Student: The target is the Restriction endonuclease type IV Mrr domain-containing protein from Actinomycetes.

Target sequence: MTESEVVAAFAAWLERDGWTIGPGPDRHLDLYATRADDRLHAEAKGATQDKGIDADILWGQILRRMGEFGMPGARYAVVVPDTVKWHALRVPAKVRTLLGIEVYLVAADGSVARADA

Starting nanobody sequence: EVKLVESGGGLVQPGGSLRLSCAASGGTSIVIITGWYRQTPGKQRDLVADITTLGGLEYGDSVKGRFTISRDNTKNTVYLQMNSLKPEDTAVYYCARRELVRIGGYLNGIDYWGQGTQVTVSS

A model of the two together, with the target as the first chain:
Amino acid sequence: MTESEVVAAFAAWLERDGWTIGPGPDRHLDLYATRADDRLHAEAKGATQDKGIDADILWGQILRRMGEFGMPGARYAVVVPDTVKWHALRVPAKVRTLLGIEVYLVAADGSVARADA
Amino acid sequence: EVKLVESGGGLVQPGGSLRLSCAASGGTSIVIITGWYRQTPGKQRDLVADITTLGGLEYGDSVKGRFTISRDNTKNTVYLQMNSLKPEDTAVYYCARRELVRIGGYLNGIDYWGQGTQVTVSS
């Protein structure tokens, strides 16, 4: 699953749930979506031969995009294929919760689920 | 620019079938959803069916079980098989594609529409 496929699946899932995709505060952000007062900032990664490196790069990317951290309505997510789940979740749950970073998984059929809901 | 060309519309008797095609050309953007909408005069365009890039399907309630959306990625074409057609299915059918496009460095959702193809179901 390529990064573009991950982005497309997550975007479709968001829009079917009433989110609007649009320009965000940062040009390098993979996906920015709004719904009412919520502003979702998401970075995505596809699966390559080195899923561990892919996941580490992804976490670095989302951290650099957290310019609205602590502001009301700011939400942050990382999105990966379900085959990358193990590597993405190596970041401890307490750290993800403290930072407010959500993890989403894209299945091969395009369905989207939150990893630690 | 993305161009969408619909074909396959026409006149058919109640209970008949039609197959619509939507061929896309141009564009290197991220495709989110491709689908079919229909419109009767004086009304909004209603969702008939759509398909996501990874194959997620959605149908309007009035067409479930009668219409099937499918895709051929090698031809960049989306199809709508319409079976058991009824007079209330009479409308202009539009192909629509939603893409993510980077404009000025920012990612945007953009809708592309075909010109429409008339489907008429009458005796």

Tutor: All structures and binding effects here are computed, and would need experiments to confirm them.

Student: Suppose the binder has N to E at position 108. Would it bind more poorly?

Tutor: No, it is predicted to bind about as well as before. N108, in the binder's CDR3 loop, only grazes the target's P23. The glutamate rests against that proline, and the binder's Y106 gains a hydrogen bond to the backbone of target G24. Proline offers no charge to pair with, which may limit the benefit. The starting sequence remains the working design.

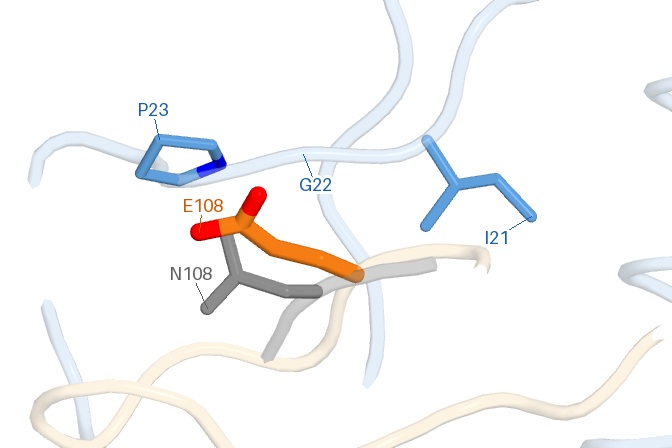
N to E at position 108 near target I21, G22 and P23, with the old side chain gray, the new one orange and target residues blue. Throughout, dashed lines are the polar contacts of just the one model drawn; the description keeps to bonds found in a majority of the models.

Student: Do I to E at position 33 and G to D at position 56 make a better binder?

Tutor: No, a far worse one is predicted. The binder's I33 lies against target A12, while its G56 skirts target R16 and D109. The variant cannot be placed reliably on the target. A charge beside nonpolar A12 could be costly, as could an acid near D109, but the effects cannot be separated.

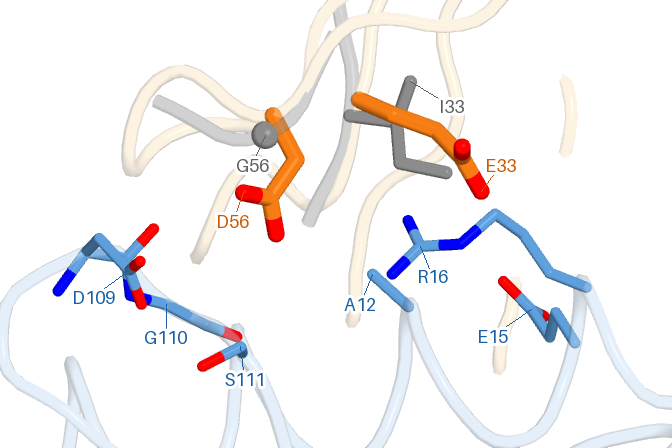
I to E at position 33 and G to D at position 56, with target A12, R16 and D109.

Student: How does L to I at position 57 alter the interaction?

Tutor: It leaves the predicted interaction essentially unaltered. Either side chain at this CDR2 position only brushes the target's R16, so moving a methyl branch probably matters little. The working design keeps leucine.

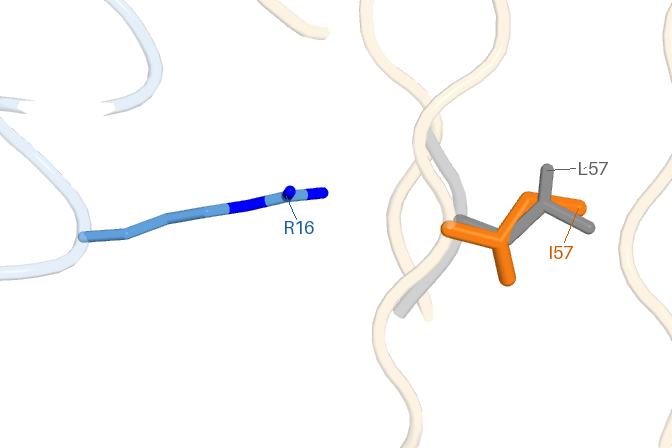
L to I at position 57, beside target R16.

Student: What happens to binding with L to F at position 57 and G to A at position 104?

Tutor: Binding is expected to stay level. The larger ring still has only marginal contact with target R16, and alanine, like glycine, hardly reaches target R27. Both positions seem peripheral, and neither replacement is kept.

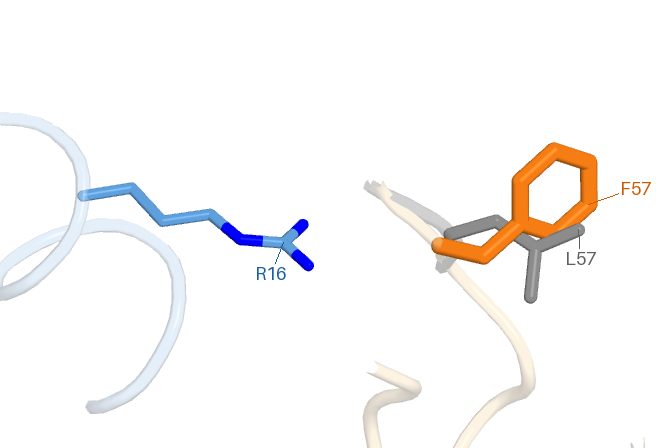
L to F at position 57, beside target R16.

Student: What would you anticipate from D to Y at position 50?

Tutor: A decline in predicted binding. D50, in CDR2, forms a salt bridge with R16 on a target helix. Tyrosine is neutral and much bulkier, so losing the charge pair is a likely cause, although the variant's modelled complex is too uncertain to show what the ring does.

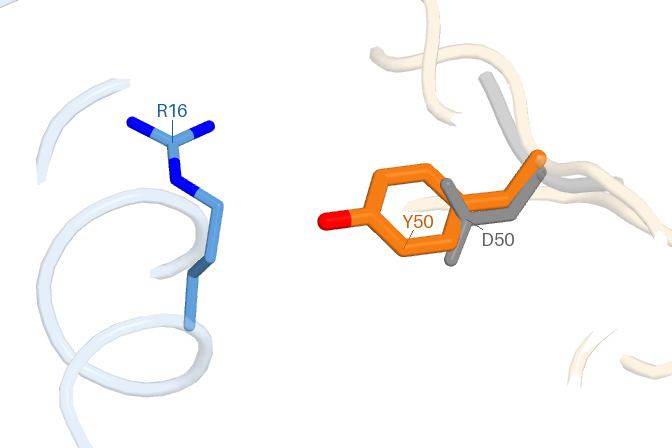
D to Y at position 50, with target R16.

Student: Predict the consequence of T to I at position 53 and G to S at position 104 for target engagement.

Tutor: Weaker engagement is expected. The binder's T53 and G104 make only glancing contact with target A8 and R27 respectively, and the variant has no dependable pose, so contacts do not explain the loss. The earlier tolerance of alanine at 104 hints at position 53, but serine could behave differently.

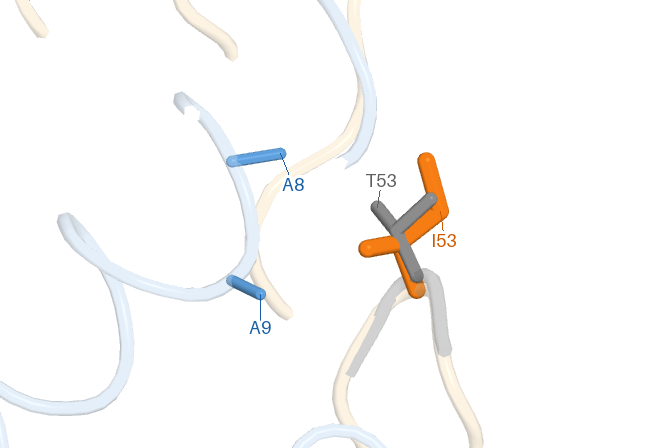
T to I at position 53, near target A8 and A9.

Student: Suppose R to V at position 102 and Y to E at position 106 are present. Would the binder be poorer?

Tutor: Yes, it is predicted to be poorer. In the working design, R102 hydrogen bonds to the backbone of target R27, and Y106 lies across the target's loop residues P23, G24 and R27. The new arrangement is uncertain, but valine's side chain cannot donate that bond and glutamate lacks a broad aromatic face. Either loss could contribute.

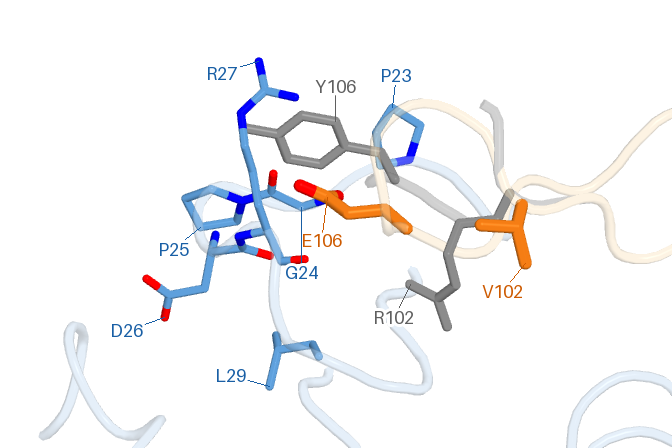
R to V at position 102 and Y to E at position 106, with target P23, G24 and R27.

Student: Do G to R at position 105 and L to N at position 107 improve the binder?

Tutor: No, predicted binding is far worse. The binder's L107 makes a hydrophobic contact with L31 on a target strand, while its G105 just reaches target R27. No trustworthy pose emerges for the variant. Polar asparagine may suit L31 poorly, and arginine may repel R27 or strain the binder's loop.

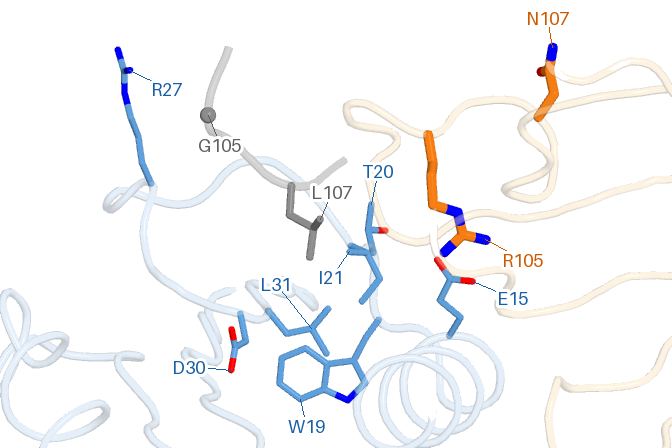
G to R at position 105 and L to N at position 107, laid onto the working design's pose near target R27 and L31.

Student: How does G to N at position 105 alone alter the interaction?

Tutor: The predicted interaction is diminished. G105 has so little contact with target R27, and the variant's placement is so uncertain, that contacts give no explanation. Glycine permits backbone angles that most residues resist, and CDR3 may need that freedom here.

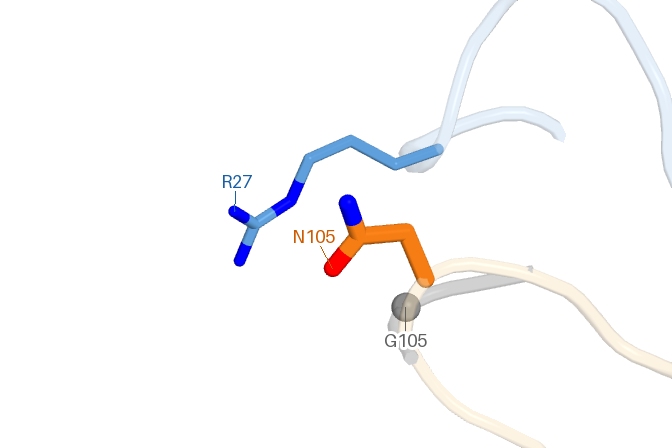
G to N at position 105, near target R27.

Student: What happens when the binder carries I to L at position 33 and T to L at position 52?

Tutor: Binding is predicted to improve, and this variant becomes the working design. Both old residues rest on target A12. Afterward, L33 has no stable target contact, while L52 covers both A12 and R16. Leucine plausibly suits the alanine methyl and the hydrocarbon stretch of arginine. The binder also gains contacts from I30 to target V7 and from L100 to target A11, plus a hydrogen bond from Y106 to the backbone of target G24. The credit belongs to the pair, since neither replacement appears alone.

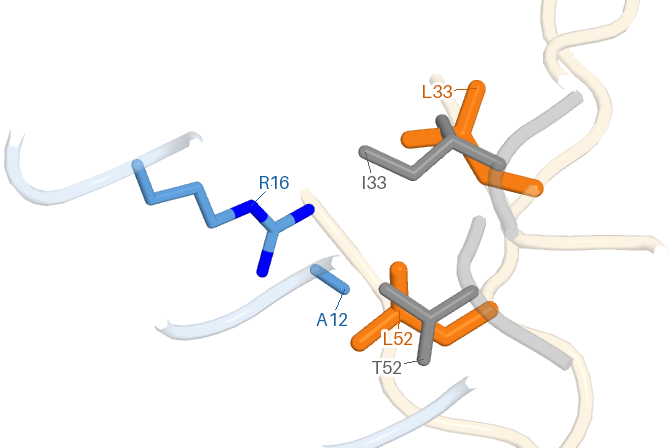
I to L at position 33 and T to L at position 52, with target A12 and R16.

Student: What would you anticipate from adding I to F at position 32 and N to L at position 108?

Tutor: Essentially no change in predicted binding, so neither is kept. F32 loses the contacts I32 makes with target A11 and A12, whereas L108 adds target G22 to the existing contact with P23. The binder's I30 leaves target S4, V7 and A8, but its V31 picks up target E5 and A8, and its L52 reaches target A9. The gains and losses may cancel.

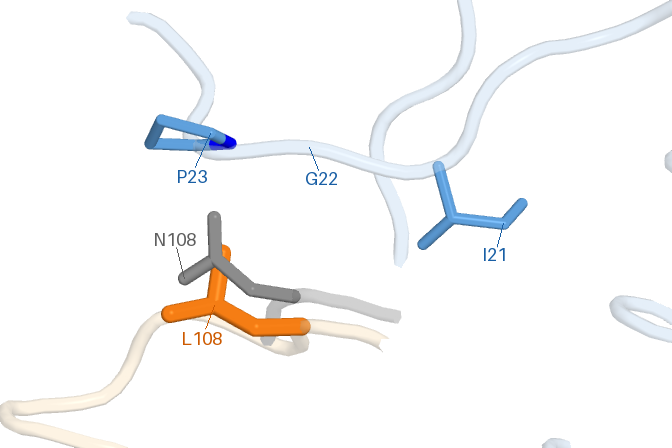
N to L at position 108, beside target I21, G22 and P23.

Student: Predict the consequence of T to E at position 53.

Tutor: Engagement is expected to weaken. T53 sits at the fringe of target E5 and A8, and glutamate finds no lasting partner. The binder's L52, L54 and G56 gain contacts along target D109 and G110, but L52 loses target A12 and the binder's I30 loses target V7. Repulsion from E5 is possible. Since the variant with isoleucine here also fares worse, the site may simply favor a small residue.

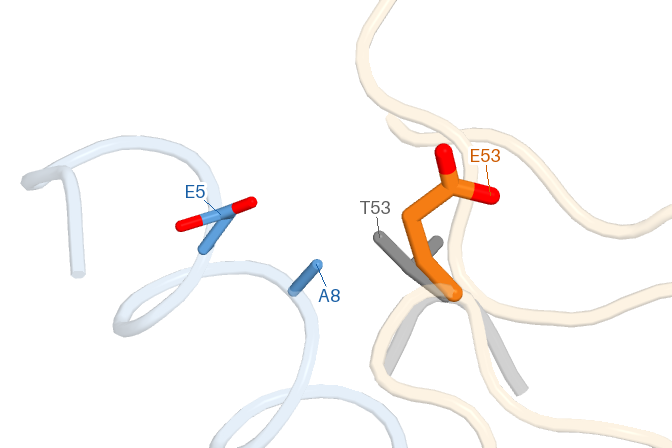
T to E at position 53, near target E5 and A8.

Student: Suppose S to G at position 29 and E to M at position 99 are present. Would binding be poorer?

Tutor: No, it is predicted to be better, and both replacements join the working design. Neither position holds a steady contact with the target before or after, so contacts do not explain the gain. Glycine might let CDR1 settle differently, or removing a charge might help CDR3.

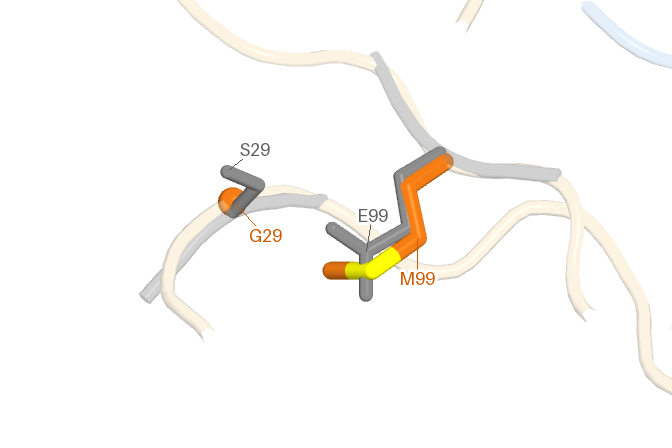
S to G at position 29 and E to M at position 99, with no target residue close enough to draw.

Student: Do I to F at position 30 and D to E at position 50 make a better binder?

Tutor: No, the prediction is far worse. The binder's I30 nestles against target S4, V7 and A8, while phenylalanine keeps only S4 and V7. E50 retains the salt bridge to target R16. These modest changes hardly account for so large a drop, though the ring may fit the helix poorly or the longer acid may strain the bridge.

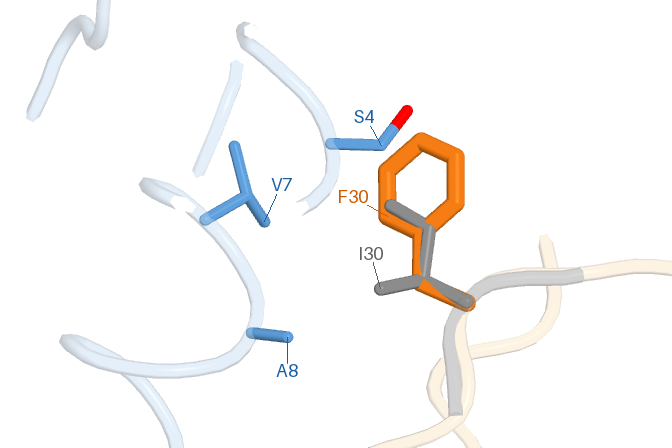
I to F at position 30, with target S4, V7 and A8.

Student: How do L to D at position 52 and E to W at position 58 alter the interaction?

Tutor: The computed interaction is greatly diminished. D52 stays against target R16 and forms a salt bridge with it, but gives up leucine's contact with target A12. W58 loses glutamate's salt bridge and scarcely meets R16. Elsewhere, the binder's L33 reaches A12, its G56 backbone hydrogen bonds to R16, and its I30 loses target S4. Apparently the new contacts cannot repay the loss of the original bridge and the nonpolar cover together.

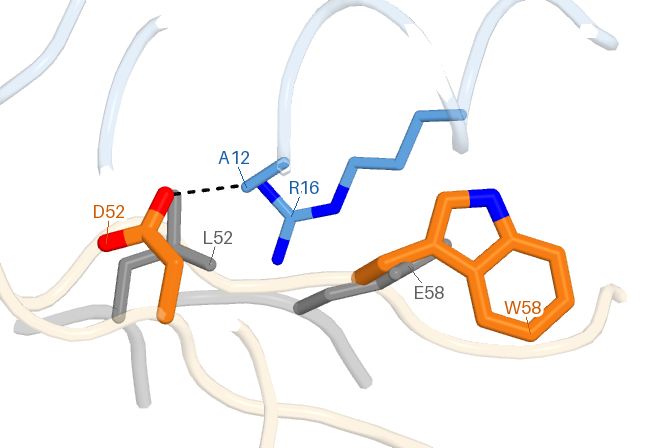
L to D at position 52 and E to W at position 58, with target A12 and R16.

Student: What happens with I to Y at position 30 and L to Y at position 54?

Tutor: Predicted binding deteriorates sharply. In the working design, I30 meets target S4, V7 and A8, and L54 fits against target M1, E5 and G110. The variant has no reliable placement, but large rings with polar tips may be hard to accommodate at either site. Both variants with a ring at 30 fare badly, although each carries a second replacement.

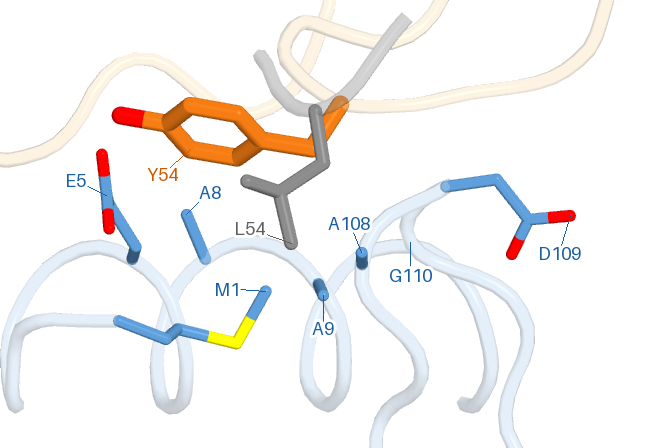
L to Y at position 54, with target M1, E5, D109 and G110.

Student: What would you anticipate from D to A at position 111?

Tutor: An improvement in predicted binding, so the working design takes it on. Neither residue at this CDR3 position makes steady contact with the target. Elsewhere, the binder's L52 gains target G110, its L54 gains target D109, and its G56 forms a backbone-to-backbone hydrogen bond with D109. Its I30 loses target V7, and its R98 stops resting against target E15 while keeping their salt bridge. The benefit seems indirect, perhaps through loop shape or charge. The same new contacts appear with glutamate at 53, so they alone do not ensure a gain.

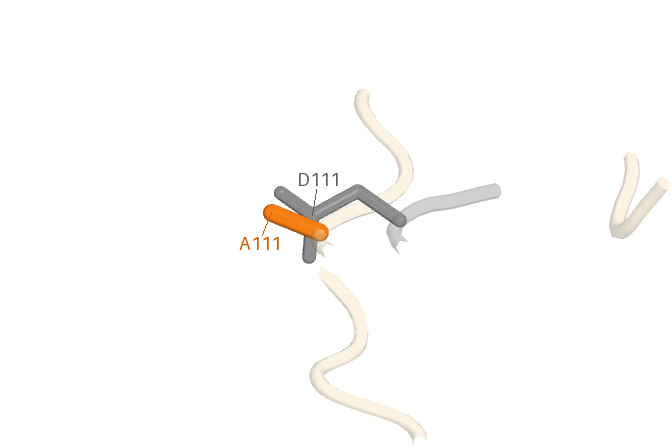
D to A at position 111, with no target residue close enough to draw.

Student: Which design is best overall?

Tutor: It combines S to G at position 29, I to L at position 33, T to L at position 52, E to M at position 99 and D to A at position 111. It is predicted to bind far better than the start, with a confidently modelled interface.

Its sequence is: EVKLVESGGGLVQPGGSLRLSCAASGGTGIVILTGWYRQTPGKQRDLVADILTLGGLEYGDSVKGRFTISRDNTKNTVYLQMNSLKPEDTAVYYCARRMLVRIGGYLNGIAYWGQGTQVTVSS

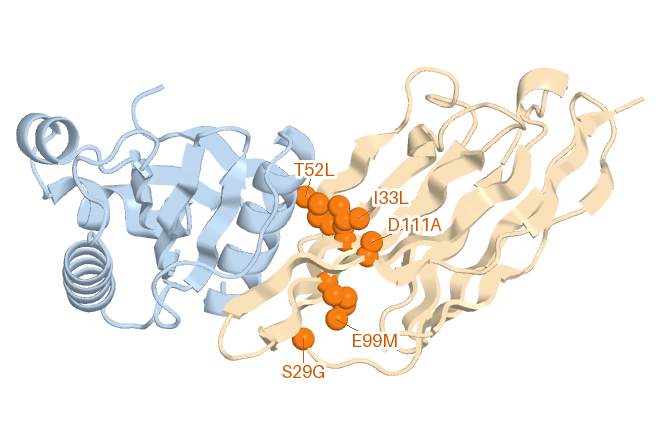
The whole final complex, with the target pale blue, the binder pale orange and side chains that differ from the start as orange spheres.

Student: What does this target want from a binder?

Tutor: The predictions favor aliphatic side chains along the target's first helix and its neighbors: I30 on target S4 and A8, I32 on A11 and A12, L52 on R16 and G110, L54 on M1, E5, D109 and G110, and L100 on V7, A11, I21 and L31. They also favor complementary charges, with the binder's D50 and E58 pairing with target R16, and its R98 with target E15.

In CDR3, aromatic Y106 covers the target's P23, G24 and R27, and nonpolar L107 meets target L31. The binder's G56 and G109 add backbone hydrogen bonds to target D109 and I21.

The predictions favor keeping the binder's D50, T53 and G105, where single replacements do worse. With less certainty, because the replacements come in pairs, they discourage rings at 30, 54 and 58, acids at 33, 52, 56 and 106, and a polar residue at 107. They also favor looking beyond the contact surface, since the variants altering 29 and 99, and then 111, improve without steady target contacts at those positions.